# Redesigning an antibody Fv against an ANR family transcriptional regulator

The target is an ANR family transcriptional regulator from Pasteurellaceae: MDEKEQKHKEVAEKAAETERNGDYEKAARYWTKASLLTAKSAEFNWCNARSQFCQRMATRPFTGASK

The starting Fv, numbered sequentially along each chain: VH: EVQLVESGGGLVQPGGSLRLSCATSGYTFDDYVIHWMRQAPGKGLEWVAGIIAYSGRTSHNQRFMDRFTISVDKSTSTAYMQMNSLRAEDTAVYYCARGELLEEDGPVGILAVWGQGTLVTVSS VL: DIQMTQSPSSLSASVGDRVTITCRASQDILSFLNWYQQKPGKAPKLLIYYAKSLQSGVPSRFSGSGSGTDYTLTISSLQPEDFATYYCQQNLNNKSTFGQGTKVEIK

Co-folded model of the target and the binder:
């Protein structure tokens, strides 16, 4: 597996974990970074969509899911 | 030592074309993003475009996206910017800079390493 | 696109003065805000990243603050080598926008 694609997987998993814990600002950073580490269009689009979602959540006064 | 060196600037007539090069050394080219900025004489900095060396994926300032394209050659660790249909307003110093990619907690698009710039003059 | 409005456009100050420069984003940029210093004839130099983090090798008299849409660069005691032009840059979504710059001149 290519080193960048392996790193993509690791960073995406970190982004998902960070999102589940409710740290949306940090999760947005991780999702954006994950999107930049893949050459696969589907993964790129998914990570960007998650980053956009996390950016919106980080700017809202929302106390949602438990971590 | 990490280095970025721009070249390919010069005098060109309106409507002409130039290709700028950003030769890089001292680091693993595929692990970073390359961004292009420009600065007209006496004016501020303007972001032009960026390219992820690994995937070749680009992002562009909409002001330029129909006339300027960027690319990389991994085998020579060089980024390029092709500038077409040049106008007098494109007269500027053009910089390349390296952006972070791989550090998990590191910010993306922070421009810690810059080249020295190359001057493009568009004049009749 | 995210607009960055920097103020003031220029200021005059003396060595030892406290200087503040502000940057306002047209939307919340979540502290994806960097500060650069540029001297005539040279490439910009990174000072501050993530709004508040000091780049290695940058003197501690430089500091950043702010969040959301409003950010500030502060030089606590201006030194002769600090007369330069300063730029903020947002980098939220792998795109960038620079402020128009603030020229800090000797009084």
């Amino acid at each position: 597996m290519d080193e960048k694609e392996q790193k993509h997987k690791e960073v995406a998993e970190k982004a998902a974990e960070t999102e589940r814990n409710g740290d949306y600002e940090k999760a947005a950073r991780y999702w954006t970074k994950a999107s930049l580490l893949t050459a696969k269009s589907a993964e790129f689009n998914w990570c960007n969509a998650r980053s956009q979602f996390c950016q919106r959540m980080a700017t809202r006064p929302f106390t949602g899911a438990s971590k | 030592e990490v280095q970025l060196v721009e070249s390919g600037g010069g005098l060109v007539q309106p409507g002409g074309s130039l290709r700028l090069s950003c030769a890089t050394s001292g680091y693993t080219f595929d692990d970073y993003v390359i961004h292009w900025m420009r600065q007209a004489p006496g004016k501020g900095l303007e972001w032009v475009a960026g390219i992820i060396a690994y995937s070749g994926r680009t992002s562009h300032n909409q002001r330029f996206m129909d006339r300027f394209t960027i690319s990389v050659d991994k085998s020579t660790s060089t980024a390029y910017m092709q500038m077409n249909s040049l106008r007098a307003e494109d007269t500027a110093v053009y910089y390349c800079a390296r952006g972070e990619l791989l550090e998990e907690d590191g910010p993306v698009g922070i421009l810690a390493v810059w080249g020295q710039g190359t001057l493009v003059t568009v004049s009749s | 696109d995210i607009q960055m409005t920097q103020s003031p456009s220029s200021l005059s100050a003396s060595v030892g003065d406290r200087v503040t420069i502000t940057c306002r984003a047209s939307q919340d940029i979540l502290s994806f805000l960097n500060w650069y210093q540029q001297k005539p004839g040279k490439a910009p130099k990174l000072l501050i990243y993530y709004a508040k983090s000091l780049q290695s090798g940058v003197p501690s008299r430089f500091s950043g603050s702010g969040s959301g849409t409003d950010y500030t660069l502060t030089i606590s005691s201006l030194q002769p080598e600090d007369f330069a032009t300063y730029y903020c840059q947002q980098n939220l979504n792998n795109k960038s926008t620079f402020g128009q710059g603030t020229k800090v001149e000797i009084k």

All structures and outcomes here are computed by a structure prediction model rather than measured.

## VH I52E + VL L92E

VH I52 rests on target L36, and VL L92 on target Q55. Carrying two glutamates instead, the binder is predicted to bind worse than the baseline (the best design so far). The model cannot place it reliably. Burying charge may be costly at either site.

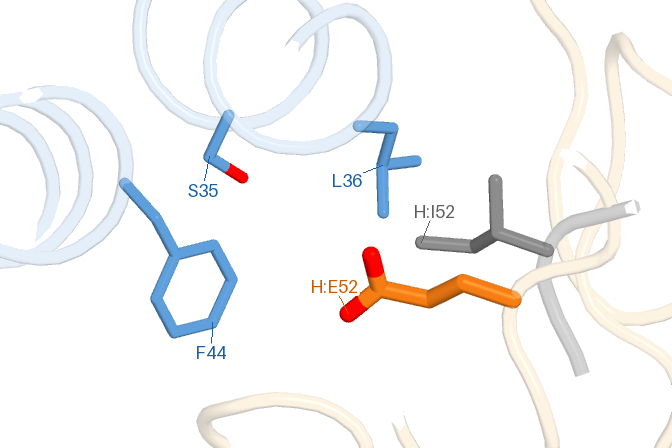
VH I52E near target S35, L36 and F44, with the old side chain gray, the new one orange and the target blue. Here and below, any dashes link polar atoms that lie close in one sampled model; the text goes by what most predictions agree on, which may be fewer bonds.

## VH R57P + VL L92F

VH R57 hydrogen-bonds to the target's T38 backbone and lies against its F44, while VL L92 meets target Q55. Computationally, this variant compares unfavorably with the baseline. Its pose is uncertain. Proline cannot donate arginine's hydrogen bond, but either swap could be responsible.

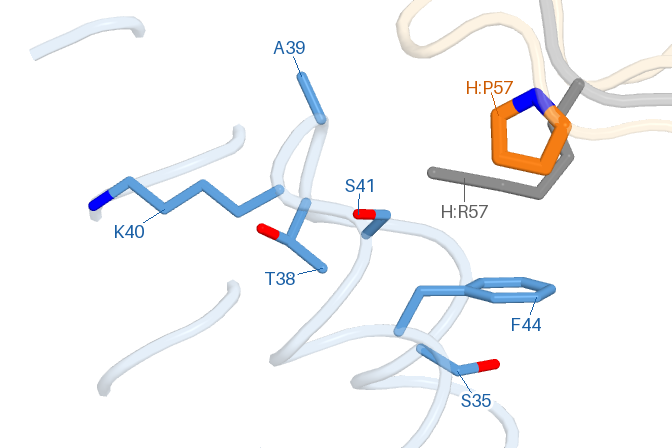
VH R57P near target T38, A39 and F44.

## VH L101Y + VL Y50R

VH L101 sits on target L36 and L37, and VL Y50 packs and hydrogen-bonds with target R29. With both swapped, predicted affinity holds steady, so the baseline stays. VH Y101 shifts to target K33, and VL R50 puts a like charge beside target R29. VH V33 replaces VL N94 on target L36, perhaps compensating.

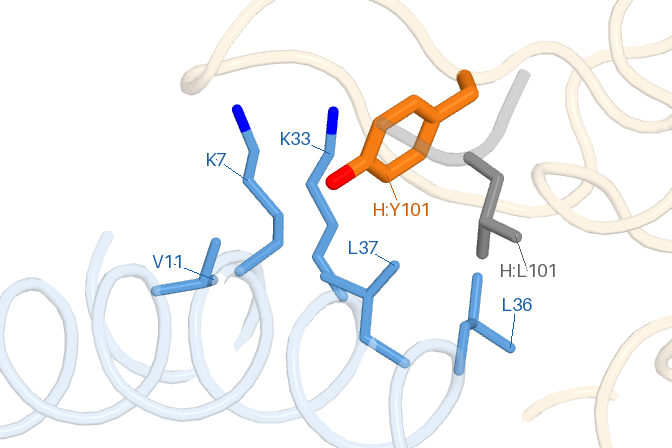
VH L101Y near target K33, L36 and L37.

## VH Y54R

VH Y54 hydrogen-bonds to target D2 and E5 and also touches target K4 and T38. The arginine variant is expected to lose much of its affinity. No dependable pose emerges. Despite the acids nearby, a flexible, charged chain seems a poor substitute for a ring.

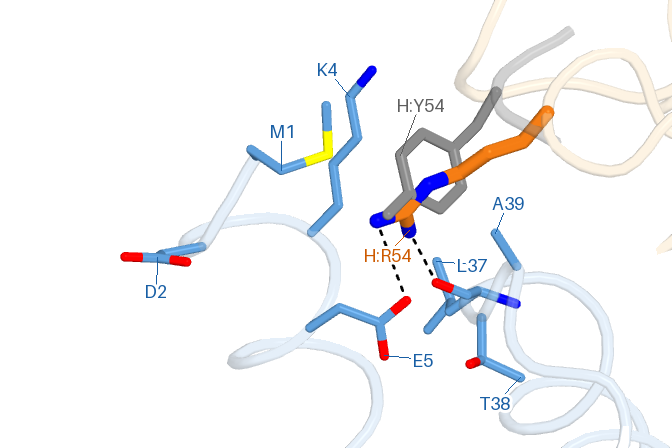
VH Y54R near target D2, K4, E5 and T38.

## VH Y54F

This swap removes only the tyrosine's hydroxyl, its hydrogen-bonding group toward target D2 and E5. Carrying it, the binder improves in predicted binding and becomes the baseline. VH F54 settles against target K4, L37 and T38, and VH D30 gains a backbone hydrogen bond with target K4. Nonpolar packing apparently outweighs the lost bonds.

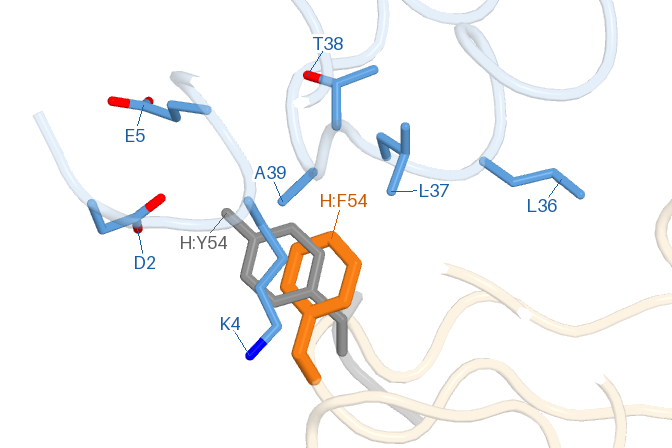
VH Y54F near target K4, L37 and T38.

## VH I110M + VL F32W

VH I110 has no lasting target contact, while VL F32 lies against target R29. Computationally, the variant compares favorably with the baseline, and both swaps carry forward. VL W32 covers target R29 and T32, VH M110 stays uninvolved, and VL Y50 loses its hydrogen bond to target R29. The broader ring plausibly helps, though neither swap is tested alone.

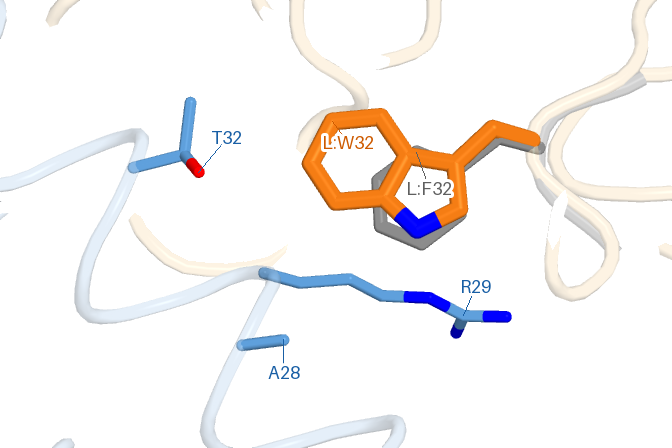
VL F32W near target A28, R29 and T32.

## VH F54E

VH F54 packs against target K4, L37 and T38. With glutamate there, predicted affinity falls sharply. VH E54 keeps only the K4 contact and approaches the target's negatively charged D2, so repulsion probably compounds the lost packing.

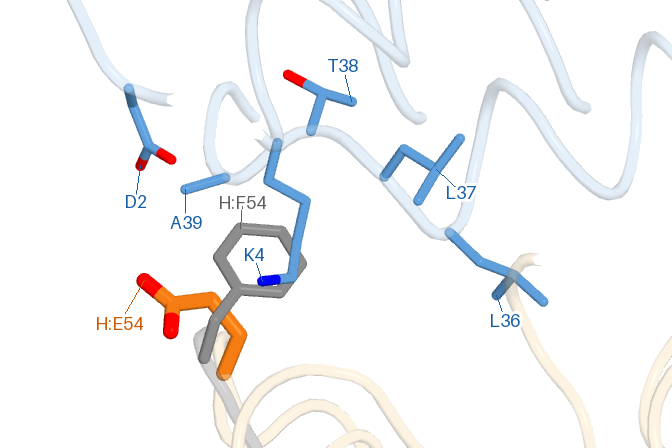
VH F54E near target D2, K4, L37 and T38.

## VL N93Y

VL N93 hydrogen-bonds to target Q52 and Q55. The tyrosine variant is expected to lose affinity. Its ring leans on both glutamines and target R56, leaving just a backbone hydrogen bond with Q55. VL W32 trades target T32 for E25 and A28, and VH F54 reaches target A39. The small amide likely pairs better with the glutamines.

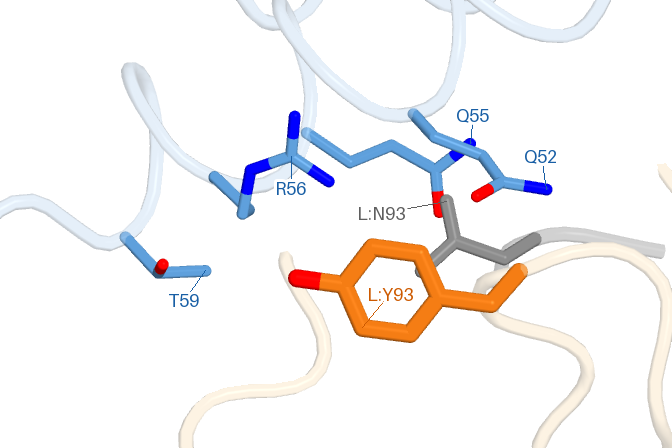
VL N93Y near target Q52, Q55 and R56, with the old binder laid onto the new pose.

## VH F54D + VL Y50W

VH F54 covers target K4, L37 and T38, and VL Y50 rests on target R29. Carrying both swaps, the binder is severely impaired in modelled binding. VH D54 forms a salt bridge with target K4 but leaves L37 and T38, while VL W50 stays on target R29. The glutamate result makes aspartate the likelier cause.

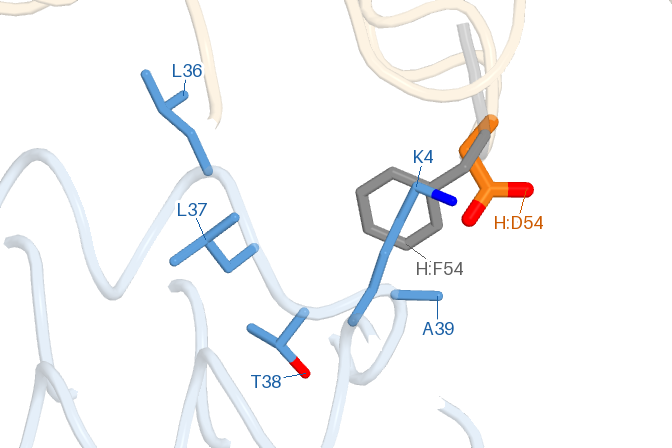
VH F54D near target K4, L37 and T38.

## VL L92F

VL L92, which touches target Q55, now changes alone. Computationally, the variant binds less well than the baseline. Phenylalanine keeps that contact, and VL Y50 even regains its hydrogen bond to target R29. The contacts don't explain the drop.

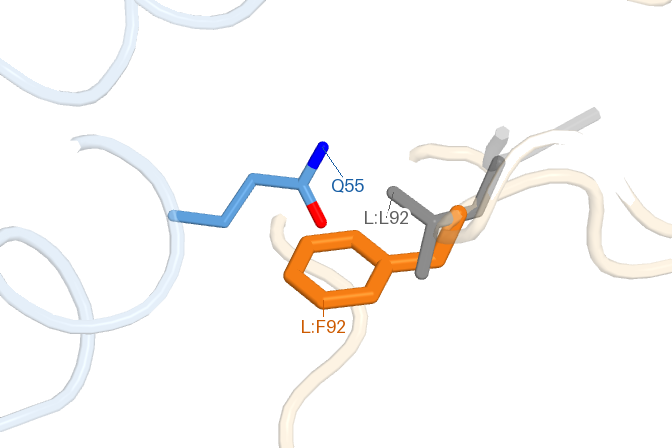
VL L92F beside target Q55.

## VL L30A + VL S31V

VL L30 spans target E25, Q55 and T59, and VL S31 hydrogen-bonds to target E25. With the two swaps, predicted affinity falls. Alanine only grazes E25, and valine touches it without a hydrogen bond. Either loss could matter.

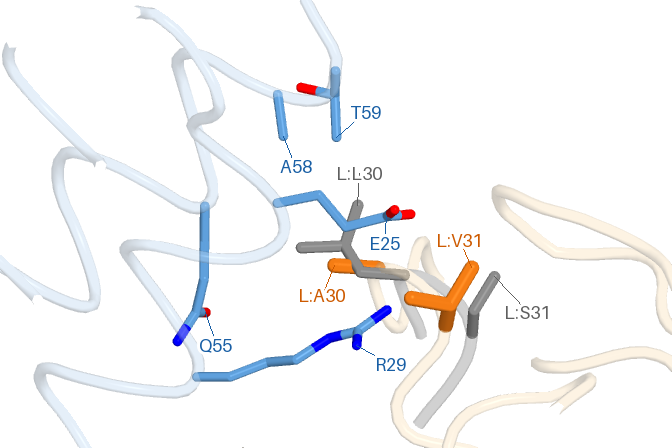
VL L30A + VL S31V near target E25, Q55 and T59.

## VL N91D

VL N91 makes no consistent contact with the target. The aspartate variant is expected to gain affinity, and it becomes the baseline. VL D91 also stays out of contact, but VH E100 gains a backbone hydrogen bond with target K33. The effect may be indirect, through loop shape or overall charge.

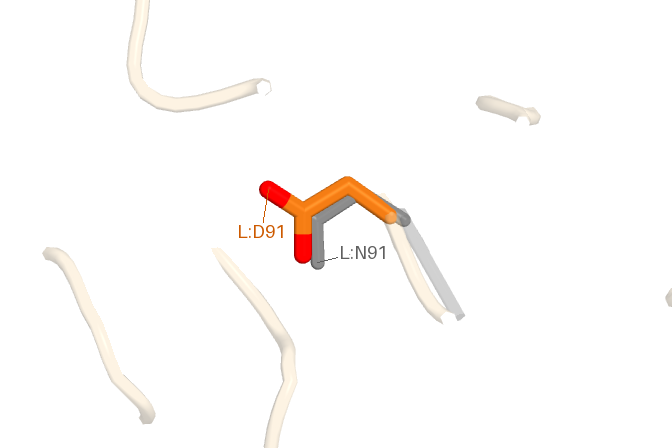
VL N91D, with no target residue close enough to draw.

## VH L101I

VH L101 packs on target L36 and L37 and shares a backbone hydrogen bond with target K33. Carrying isoleucine, the binder is predicted to bind more weakly. The packing survives, but VH residues 100 and 101 both lose their bonds to target K33, VH L102 leaves target K4, and VL N94 leaves target L36. Branching next to the backbone may distort the loop.

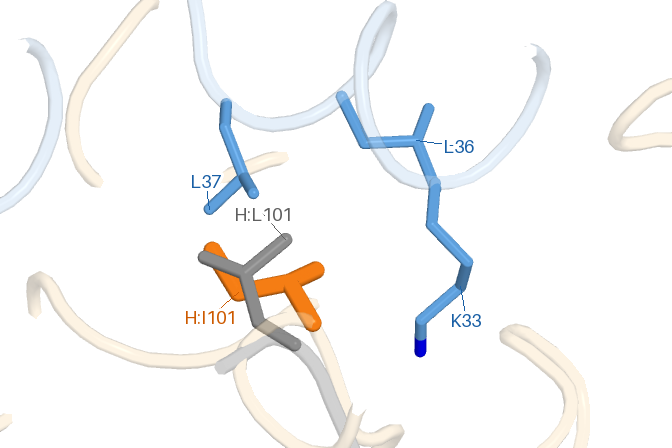
VH L101I near target K33, L36 and L37.

## VL Y50S

VL Y50 lies against target R29. Computationally, the serine variant binds comparably to the baseline, which is retained. Serine hardly reaches R29, and the binder also loses VH E100's bond to target K33 and VL L30's contact with target T59. This ring seems dispensable, perhaps because VL W32 also covers target R29.

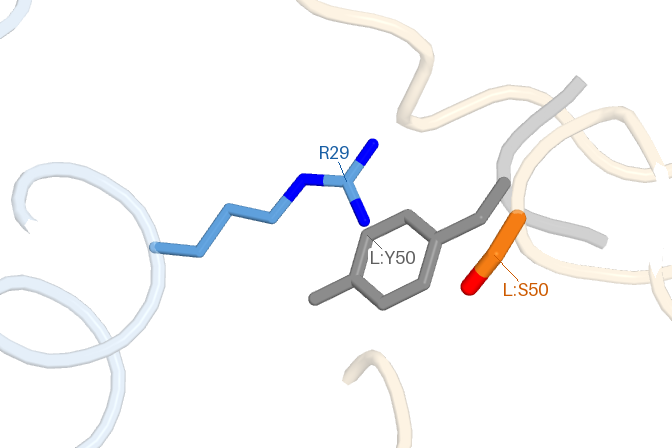
VL Y50S beside target R29.

## VH V108P

VH V108 touches target K33 and L36. With proline, predicted affinity is about the same, and the swap is not kept. VH P108 retains only L36, suggesting that packing on K33 from here adds little.

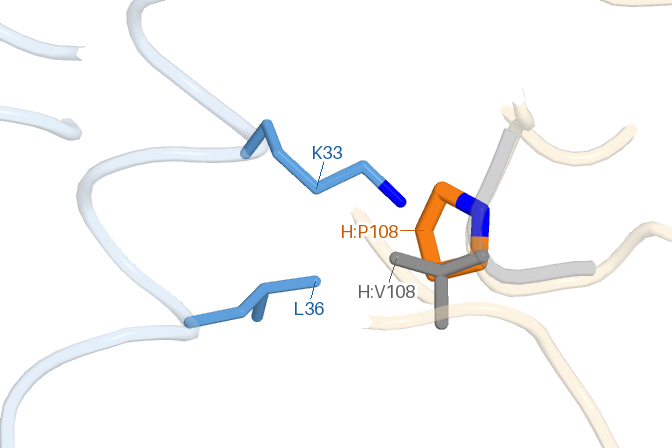
VH V108P near target K33 and L36.

## VH I52V + VH G109I

VH I52 sits on target L36, while VH G109 has no persistent contact. The variant is expected to gain affinity, and both swaps join the baseline. Valine still meets L36, and VH I109 remains off the target. Backbone bonding with target K33 moves from VH E100 and L101 to VH P107, VH V108 shifts from target L36 to T32, and VL W32 reaches target A28. CDR-H3 may be better seated, though neither swap can be credited separately.

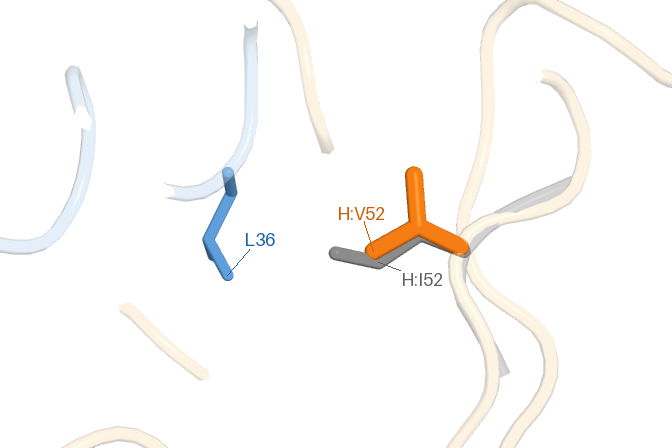
VH I52V beside target L36.

## VH L102I + VH E104L

VH L102 touches target K4. VH E104 forms salt bridges with target K7 and K14 and packs against target V11, K14 and Y30. Carrying both swaps, the binder is far weaker in predicted binding. VH I102 moves to target L37, and VH L104 keeps the packing without the salt bridges. Those missing charge pairs are the likeliest cause, although the swaps come together.

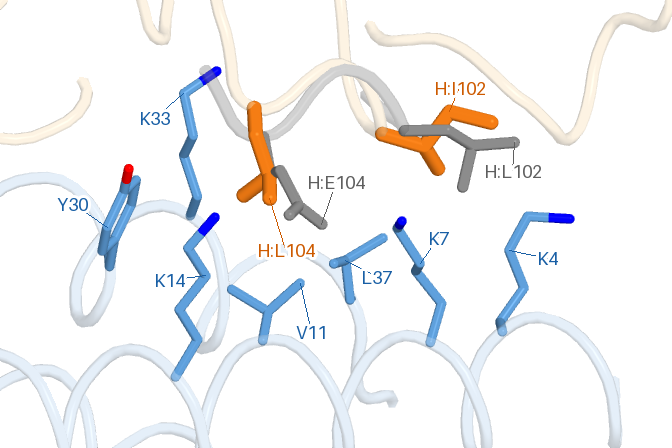
VH L102I + VH E104L near target K4, K7, K14 and L37.

## VH F54L

VH F54 contacts target K4, L37 and T38. Computationally, the leucine variant binds much worse than the baseline. It holds L37 and T38, but both it and VH L102 lose target K4, and VH E104 stops packing on target K14. Hydrophobicity alone seems insufficient without a flat ring.

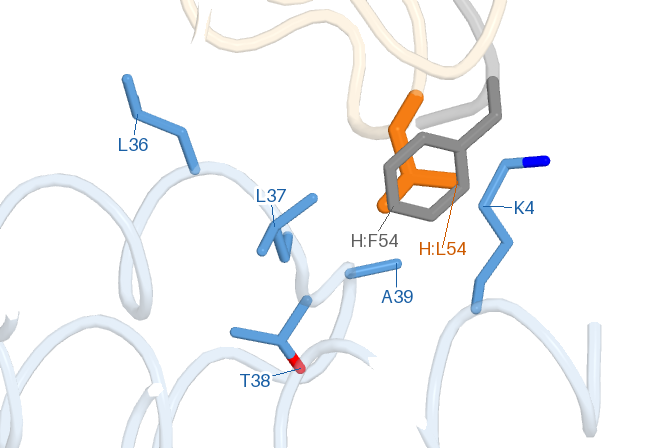
VH F54L near target K4, L37 and T38.

## The best design

The best design combines VH I52V + Y54F + G109I + I110M with VL F32W + N91D. It is predicted to bind far better than the start, with a confidently modelled interface.

Its sequence: VH: EVQLVESGGGLVQPGGSLRLSCATSGYTFDDYVIHWMRQAPGKGLEWVAGIVAFSGRTSHNQRFMDRFTISVDKSTSTAYMQMNSLRAEDTAVYYCARGELLEEDGPVIMLAVWGQGTLVTVSS VL: DIQMTQSPSSLSASVGDRVTITCRASQDILSWLNWYQQKPGKAPKLLIYYAKSLQSGVPSRFSGSGSGTDYTLTISSLQPEDFATYYCQQDLNNKSTFGQGTKVEIK

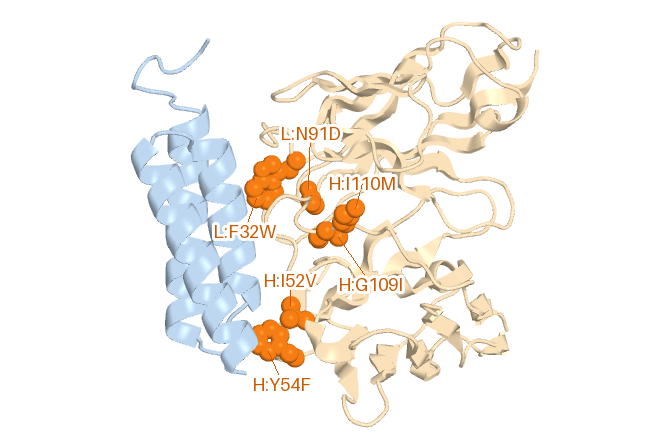
The final complex, with the target pale blue, the binder pale orange and changed side chains as orange spheres.

## What this target wants

Most clearly, the predictions favor an aromatic ring at VH 54 against target K4, L37 and T38: phenylalanine beats tyrosine, while charged residues and leucine fare badly. They also favor aliphatic side chains at VH 52 and 101 over target L36, with leucine preferred to isoleucine at 101. Glutamate at VH 104 appears valuable for pairing with target K7 and K14, while the CDR-H3 backbone holds target K33.

On VL, the modelled preferences are asparagine at 93 for target Q52 and Q55, leucine at 92, and aspartate at the non-contacting 91. Paired swaps tentatively support tryptophan at VL 32 over target R29, along with keeping VL L30, VL S31 and VH R57. VL 50 and VH 108 look tolerant. The predictions argue against aromatic rings at VL 92 or 93, and against trading the VH 54 ring for a charge, even one that forms a salt bridge.